# Designing a minibinder for a bacterial short-chain dehydrogenase

The target is a bacterial short-chain dehydrogenase: MTATTRQKILITGASSGLGEGMARRFAAQGRSLALAARRLDKLETLAAELRPSAAQVAFARLDVTDLDAVPVAFRALADELGGLDRVVVNAGLGKGAPIGTGNAAANIETVQTNLVGALAQIEAALEIFREQNAGHLVLVSSISGVRGLPKAQAAYSASKAGLTALGQGLQAEFAGSPITVSVLAPGYIETDINRGVKTSLMVDTDKGVDAMVAAIEAEKNWAPVPAWPWTPIAAALKFLPASISRRMI

The starting minibinder: DDDDELNEEGRVVFMVGGQPVMPLRMDPDDDEDDPDLKKFIKFLVKLNAKWLKKKSKKKQEKHLKDYEKKYKGTKGAKAVKKIVKKQRKALKQ

Co-folded model of the target and the binder:
């Protein structure tokens, strides 16, 4: 047996950036992985690559906005691994447009994925964890969810703020129990915000993923990622005046 | 969206601890007319100074020069020059 208490780990959005990277790190540690994402071909490829290092790899195609499919997929993956010790609610969308400017579908899709689909995953995970009387729920929020943001980030920041509030409520509910809840607020990582800034100012995706895994393993209630400098910056953002927040793009 | 307007209106990405932390739209002198912006920039600059002071003076200057160099030829270049000037002042205390 490995020396960890969180052996069986489910990750949603596992075929992309942060999710794929976290899966690779946990596999290298000899964990058992349950991988869920929309792209079955990418999941099959990733699973084959991880099996030499992981204790076990299970996967399922899952669109988290297909709300009825979420508990079915989570239960099937849990049964295949013999339970779940950690669920990383990571599937998300960074699309958006200024509200009321003719692209409502992008804004609605963002909220449906990042908040409604996240809630479906939380429901499914907690049904399993309550049956086991154990588990670690990890919500991948964002620094952008610390407060409402303008223009194209409005629906995204709202969805992540809602997710953070869900996590906070669950932390209060499960305080002192064998079920723990972590809310991660990653800062800027290459795949999210730096799309137009060429090359030299971007945080390395590998370093971003390493910081995410470290924060997950620490099982803190609230984790800006990495903790420095994002812990003090997140606090400042919460109270940022409108004259500054209107400049955020 | 996915357009390349990031440098169109003087978009500046502040660096703290070697990480991009705050993409803001600003012109070089916006902080002179906005005391909240001036205070926030000072906060970020002071936070980054804590990290930079742990490094040799050669490494401090390399970080600042690399930051300016990345904005060379962009609409944010003048704003970044002013931020670097403030950063050097903060390193002197």
């Amino acid at each position: 047996m490995t020396a960890t208490t969180r052996q069986k780990i489910l990750i949603t959005g596992a075929s992309s950036g942060l999710g794929e990277g976290m899966a690779r790190r946990f596999a290298a540690q000899g964990r058992s992985l349950a991988l869920a994402a929309r792209r079955l071909d990418k999941l099959e490829t990733l699973a084959a690559e991880l099996r030499p290092s992981a204790a076990q790899v299970a996967f399922a195609r899952l669109d988290v906005t297909d709300l009825d499919a979420v508990p079915v997929a989570f239960r099937a993956l849990a049964d295949e691994l013999g339970g779940l010790d950690r669920v990383v609610v990571n599937a998300g969308l960074g699309k958006g447009a200024p509200i009321g400017t003719g692209n409502a579908a992008a804004n609605i899709e963002t909220v449906q994925t990042n908040l409604v689909g996240a809630l479906a995953q939380i429901e499914a995970a907690l049904e399993i964890f309550r049956e086991q009387n154990a588990g670690h729920l990890v919500l991948v929020s964002s620094i952008s969810g610390v407060r409402g943001l303008p223009k194209a980030q409005a629906a995204y920041s709202a969805s992540k703020a809602g997710l953070t509030a869900l996590g906070q409520g669950l932390q209060a509910e499960f305080a002192g129990s064998p079920i723990t809840v972590s809310v991660l607020a990653p800062g800027y990582i290459e795949t999210d915000i730096n799309r137009g800034v060429k090359t030299s100012l971007m945080v390395d995706t590998d370093k971003g993923v390493d910081a995410m895994v470290a924060a997950i393993e620490a099982e803190k209630n609230w984790a800006p990622v990495p903790a420095w400098p994002w812990t003090p910056i997140a606090a400042a953002l919460k109270f940022l005046p409108a004259s500054i927040s209107r400049r955020m793009i | 969206d996915d357009d390349d307007e990031l440098n169109e209106e003087g978009r500046v990405v502040f660096m703290v601890g070697g990480q991009p932390v705050m993409p803001l739209r600003m012109d070089p002198d916006d902080d002179e007319d906005d005391p909240d912006l001036k205070k926030f920039i000072k906060f970020l600059v002071k936070l980054n100074a804590k990290w930079l002071k742990k490094k040799s003076k050669k490494k401090q200057e390399k970080h600042l020069k690399d930051y300016e160099k990345k904005y060379k030829g962009t609409k944010g270049a003048k704003a970044v020059k002013k931020i670097v000037k403030k950063q050097r002042k903060a390193l002197k205390q």

All structures here are computer models, and all binding effects are predicted from them, not measured.

## 1. What happens with valine 21 to threonine, methionine 22 to tryptophan, arginine 25 to glutamine and leucine 37 to isoleucine?

Predicted affinity falls. On the binder's second strand, Thr21 loses the target's Ile233, Trp22 leaves Leu237 for a patch around Tyr188, and Gln25 swaps hydrogen bonds with Arg247 for one with Ile249. In the first helix, Ile37 adds target Ser243. The binder shifts, and no single substitution can be blamed.

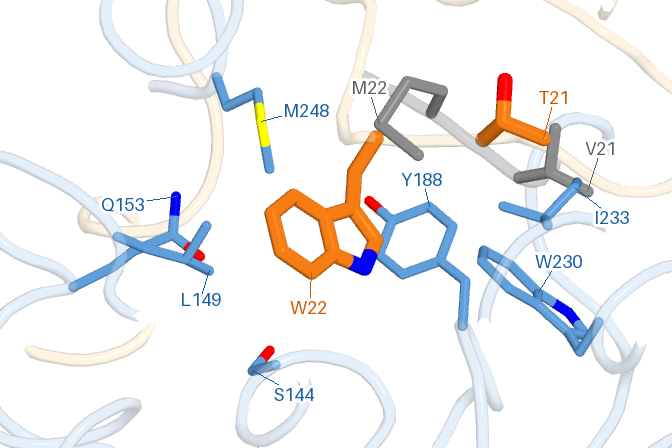
Methionine 22 to tryptophan and valine 21 to threonine near target Tyr188, Trp230 and Ile233, with old side chains gray, new ones orange and target residues blue. These views use one predicted model apiece and draw its polar contacts as dashes; the text goes by what most predictions agree on, which may be fewer bonds.

## 2. What does proline 23 to alanine do?

Predicted affinity rises, making this mutant the current lead. Pro23, in the second strand, rested against the target's Tyr188; Ala23 instead forms a backbone hydrogen bond with Ile249. Proline lacks an amide hydrogen, so removing it probably lets the strand pair with the target's tail.

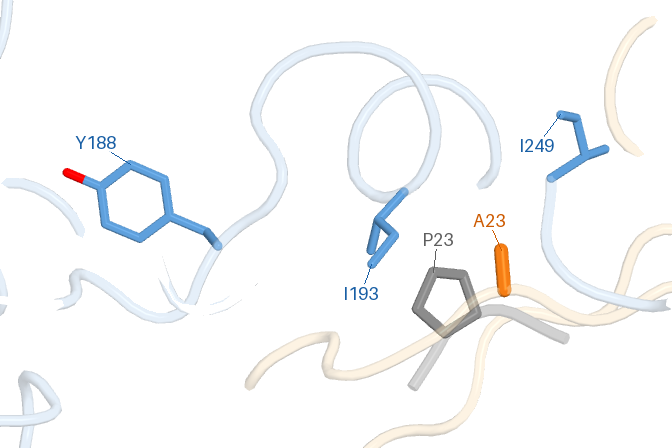
Proline 23 to alanine, with target Tyr188, Ile193 and Ile249.

## 3. How about glutamate 5 to glutamine, leucine 24 to phenylalanine, leucine 37 to lysine and phenylalanine 43 to leucine?

Predicted affinity falls sharply, and the binder cannot be placed reliably. Loop residue Glu5 only grazed the target, but Leu24 and Leu37 shared its Ile244, and first-helix Phe43 covered Pro232, Ile233 and Ala236. Adding bulk and charge around Ile244 may contribute.

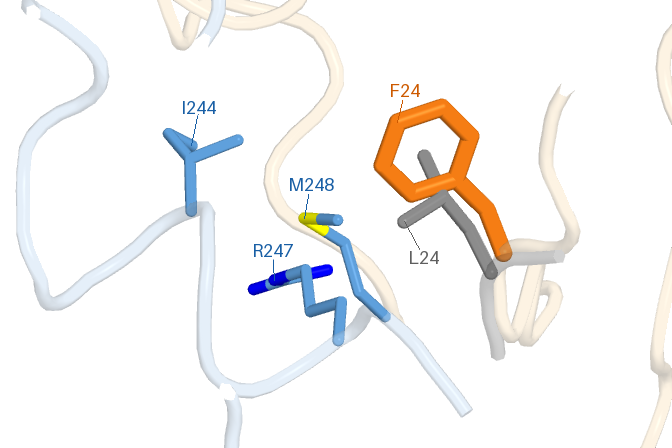
Leucine 24 to phenylalanine, with target Ile244, Arg247 and Met248.

## 4. Does alanine 77 to glutamate matter?

Predicted affinity holds about steady, and the current lead stays. Neither side chain at this third-helix position makes lasting contact with the target, which probably explains the indifference.

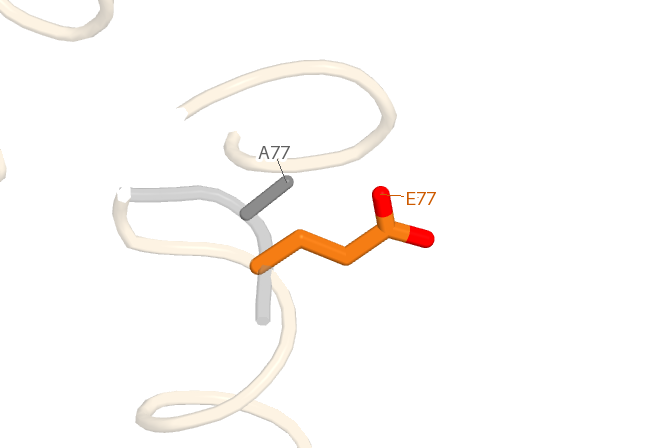
Alanine 77 to glutamate, with no target residue close enough to draw.

## 5. What comes of leucine 47 to tyrosine?

There is a steep fall in predicted affinity. Leu47, in the first helix, lay against the target's Pro232 and Ile233. Tyr47 keeps Pro232 and reaches Trp228, but both it and binder Leu44 lose Ile233. The larger ring may prevent the helix from settling closely.

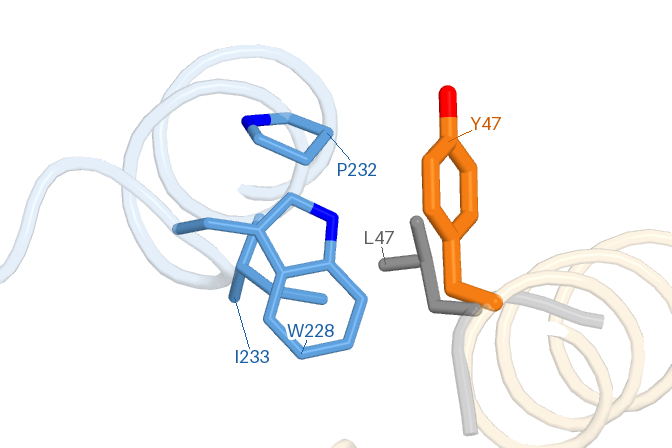
Leucine 47 to tyrosine, with target Trp228, Pro232 and Ile233.

## 6. What about arginine 11 to lysine, valine 13 to leucine, arginine 25 to glutamate and tyrosine 71 to glutamine?

Predicted affinity rises, and all four substitutions join Ala23 in the current lead. On the first strand, Lys11 keeps the target's Ile249 while adding Ile193 and a salt bridge to Asp192. The longer Leu13 sits against Ile193, which valine only brushed.

Arg25 placed a positive charge near the target's Lys151. Glu25 turns that likely repulsion into a salt bridge and preserves the hydrogen bonds to Arg247. In the second helix, Gln71 just reaches Ile193, where tyrosine had no stable contact. Better charge matching is a plausible explanation, though the credit belongs to the group.

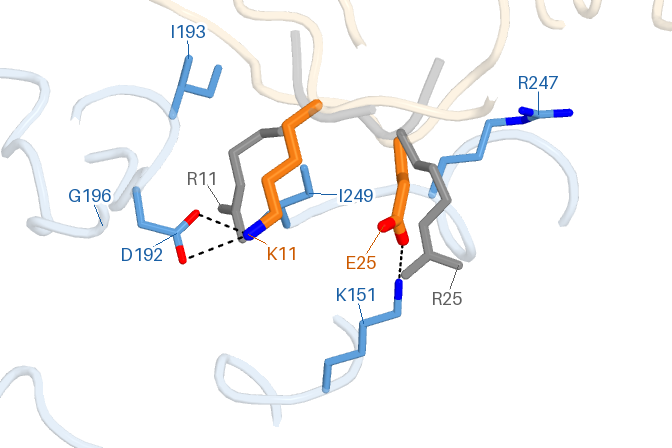
Arginine 25 to glutamate and arginine 11 to lysine, with target Lys151, Asp192 and Ile249.

## 7. How do glutamine 19 to tryptophan, valine 21 to leucine, phenylalanine 43 to tyrosine and leucine 44 to aspartate fare?

Predicted affinity plunges, with no dependable binding arrangement. Second-strand Gln19 had hydrogen-bonded to the target's Trp230, while Val21, Phe43 and Leu44 lined its oily stretch from Trp230 to Ala236. Putting aspartate against Ile233 is one suspect, since burying an unpaired charge is costly.

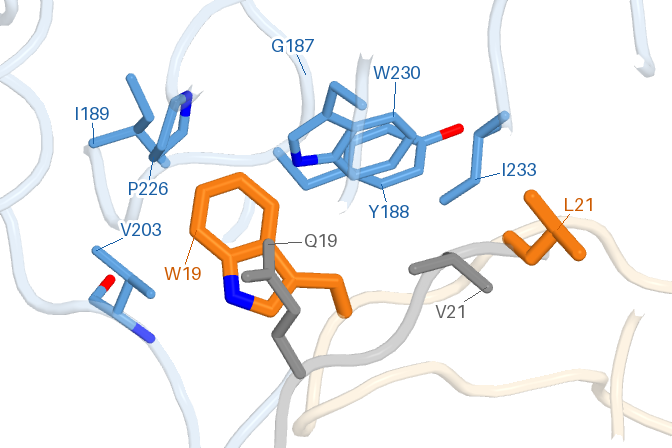
Glutamine 19 to tryptophan and valine 21 to leucine, with target Tyr188, Trp230 and Ile233.

## 8. And glycine 17 to valine, valine 21 to leucine, aspartate 36 to phenylalanine and phenylalanine 40 to isoleucine?

This mutant's predicted affinity falls far, and its placement is uncertain. Gly17 skimmed the target's Trp228, and Val21 met Trp230 and Ile233. In the first helix, Asp36 touched target Pro241, and Phe40 covered Leu240 and Ile244. Losing that ring, or the loop glycine's flexibility, could be responsible.

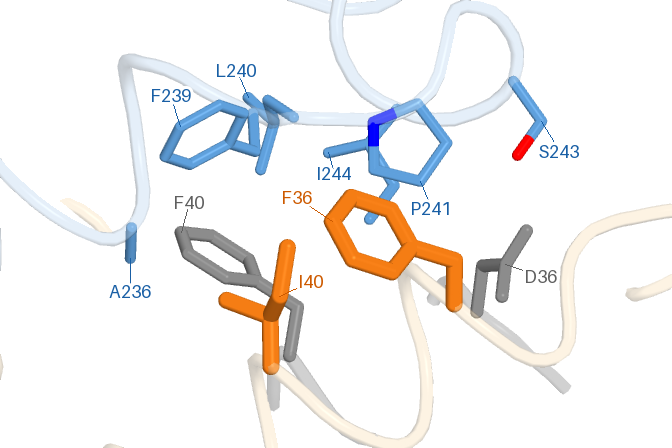
Phenylalanine 40 to isoleucine and aspartate 36 to phenylalanine, overlaid on the earlier pose, with target Leu240, Pro241 and Ile244.

## 9. What is the effect of phenylalanine 43 to valine?

It makes predicted affinity fall. Phe43 spanned the target's Pro232 and Ala236, whereas valine makes no lasting contact and seems too short. Binder Leu47 also loses Trp228 and Ile233, suggesting that the ring helps seat the helix.

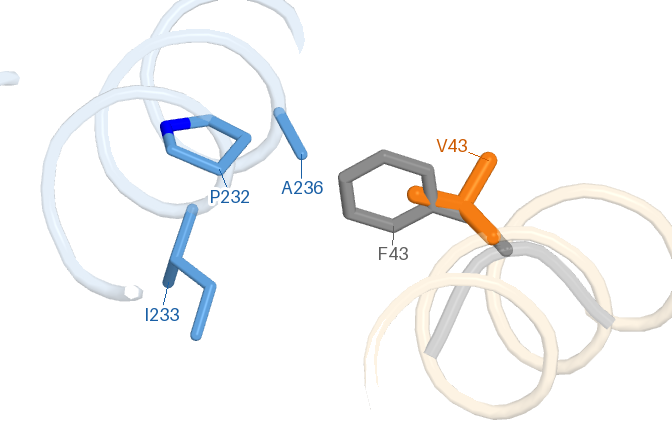
Phenylalanine 43 to valine, with target Pro232, Ile233 and Ala236.

## 10. What follows from leucine 13 to valine, phenylalanine 43 to methionine, leucine 47 to isoleucine and glutamine 71 to phenylalanine?

Again, predicted affinity falls. Val13 withdraws to a glancing touch on the target's Ile193, and Phe71 loses it altogether. Met43 keeps Ala236 but not Pro232, and Ile47 lets go of Ile233. Binder Asp34 gains a salt bridge to Arg247, apparently too little to offset the thinner packing.

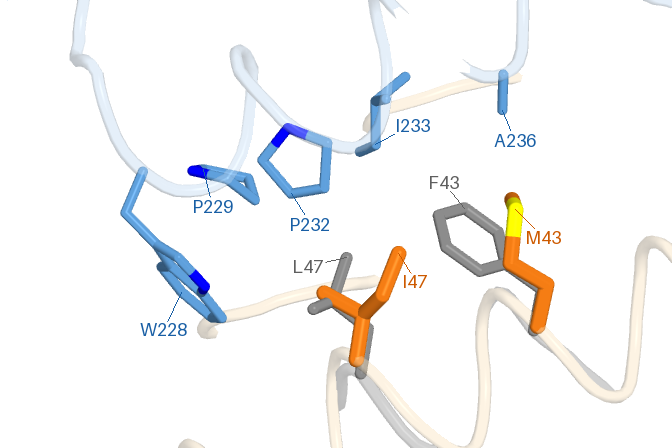
Leucine 47 to isoleucine and phenylalanine 43 to methionine, with target Pro232, Ile233 and Ala236.

## 11. Does alanine 23 to isoleucine make a difference?

Predicted affinity is essentially unchanged, so alanine stays. Both residues touch the target's Ile249 and hydrogen-bond to its backbone, supporting the idea that the backbone matters more here than side-chain size.

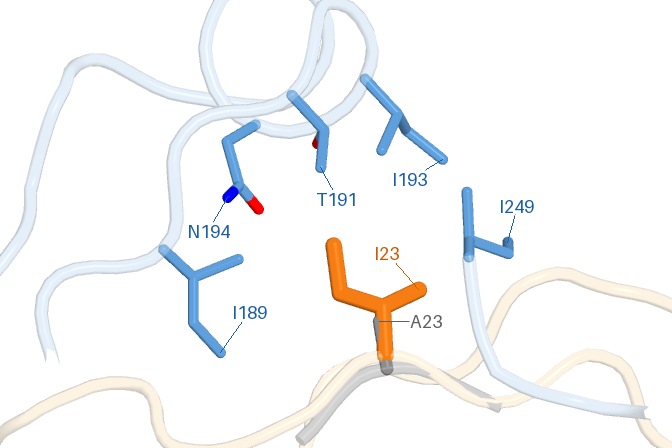
Alanine 23 to isoleucine, with target Ile189, Ile193 and Ile249.

## 12. What about proline 20 to tyrosine, glutamate 25 to methionine, aspartate 36 to glutamate and lysine 70 to phenylalanine?

Predicted affinity falls heavily, and no trustworthy complex emerges. Second-strand Pro20 had touched the target's Leu201 and Asp36 its Pro241, while second-helix Lys70 had no regular partner. Methionine cannot reproduce Glu25's salt bridge with target Lys151, which may be part of the cost.

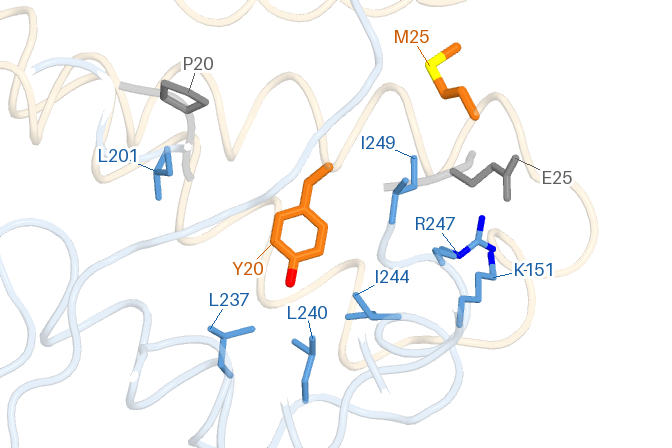
Glutamate 25 to methionine and proline 20 to tyrosine, overlaid on the earlier pose, with target Lys151, Leu201 and Arg247.

## 13. How does leucine 47 to aspartate fare?

The fall in predicted affinity is large, and the binder's position becomes unclear. Leu47 nestled among the target's Trp228, Pro232 and Ile233. Aspartate is similarly branched but charged, and these nonpolar neighbors probably cannot compensate for the water it would shed.

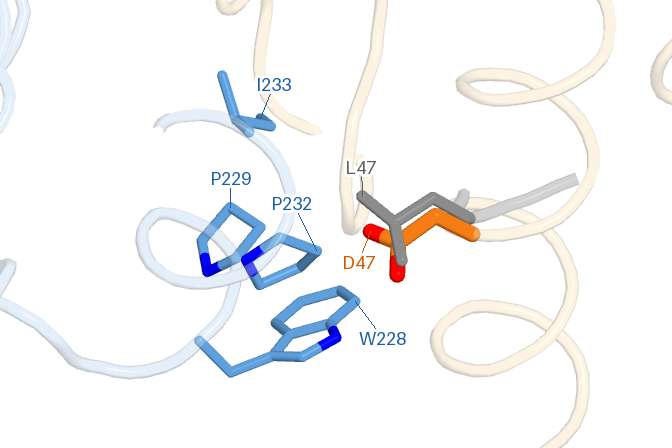
Leucine 47 to aspartate, overlaid on the earlier pose, with target Trp228, Pro232 and Ile233.

## 14. What does leucine 47 to tyrosine do in the current lead?

Predicted affinity falls steeply, as in mutant 5, this time without a reliable docking. Given the aspartate result, leucine's site among target Trp228, Pro232 and Ile233 appears selective for both size and nonpolar character.

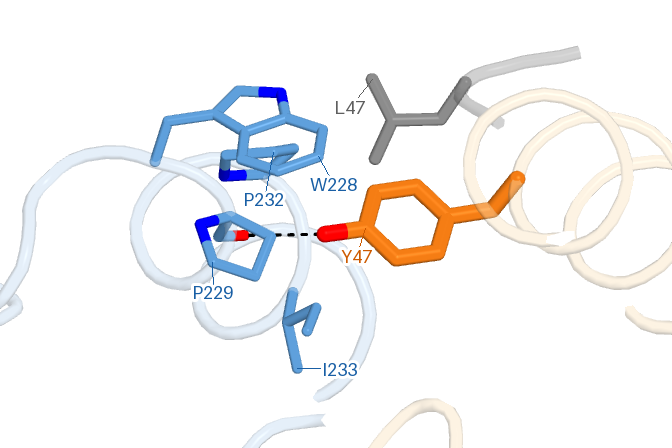
Leucine 47 to tyrosine, with target Trp228, Pro229, Pro232 and Ile233.

## 15. What happens with methionine 15 to phenylalanine, valine 16 to isoleucine, proline 20 to alanine and phenylalanine 43 to lysine?

Predicted affinity falls a long way. On the first strand, position 15 stays clear of the target, and Ile16 trades its Trp228 for Ile233. Ala20 loses target Leu201, and Lys43 keeps neither Pro232 nor Ala236. Binder Leu44 and Leu47 both leave Ile233, suggesting a loosened helix, as with Val43.

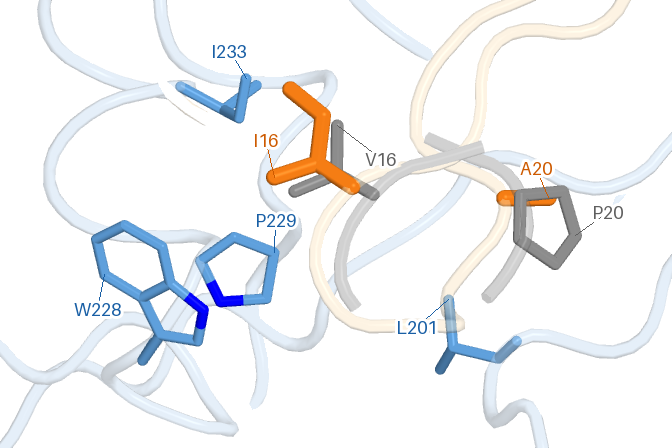
Proline 20 to alanine and valine 16 to isoleucine, with target Leu201, Trp228 and Ile233.

## 16. How about glutamine 19 to valine, valine 21 to phenylalanine, phenylalanine 40 to threonine and leucine 47 to valine?

Predicted affinity falls drastically, leaving no credible arrangement. Val19 cannot make glutamine's side-chain hydrogen bond to the target's Trp230, and Phe21 may crowd Trp230 and Ile233. Thr40 and Val47 shrink side chains that covered target Leu240 and Pro232, respectively. Their separate effects are unknown.

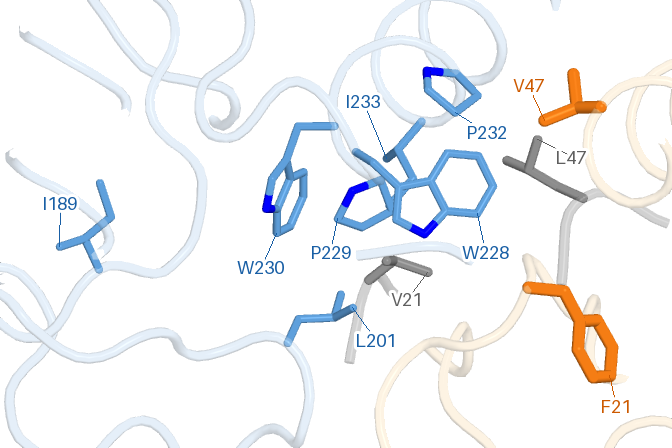
Leucine 47 to valine and valine 21 to phenylalanine, with target Trp228, Trp230, Pro232 and Ile233.

## What does this target want from a binder?

The best design is mutant 6, with Lys11, Leu13, Ala23, Glu25 and Gln71, and its predicted affinity is far above the starting design's: DDDDELNEEGKVLFMVGGQPVMALEMDPDDDEDDPDLKKFIKFLVKLNAKWLKKKSKKKQEKHLKDYEKKQKGTKGAKAVKKIVKKQRKALKQ

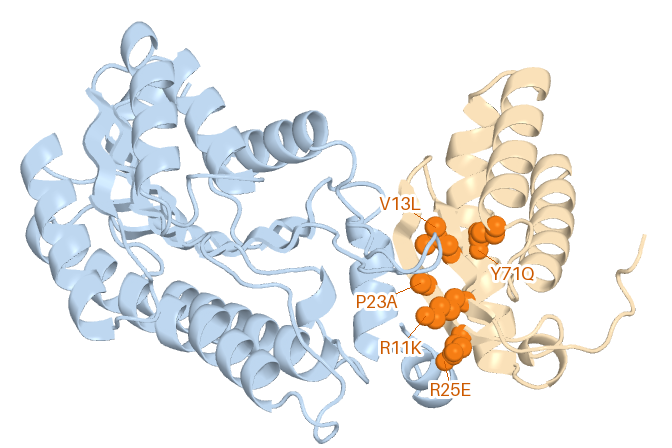
The final complex, with the target pale blue, the binder pale orange and side chains that differ from the start as orange spheres.

The predictions favor a binder strand that pairs with the target's Arg247 and Ile249, with alanine or isoleucine rather than proline at position 23. They also favor, as a set, Glu25 opposite target Lys151, Lys11 opposite Asp192 and Leu13 against Ile193.

The target's hydrophobic stretch from Trp228 to Ile244 calls for closely fitted nonpolar side chains. The evidence is clearest for the binder's Phe43 and Leu47. Val21, Leu24, Leu37, Phe40 and Leu44 also line this surface, but were changed only in combinations. The models argue against shrinking Phe43, putting a bulky ring at position 47, or introducing charge into this oily patch.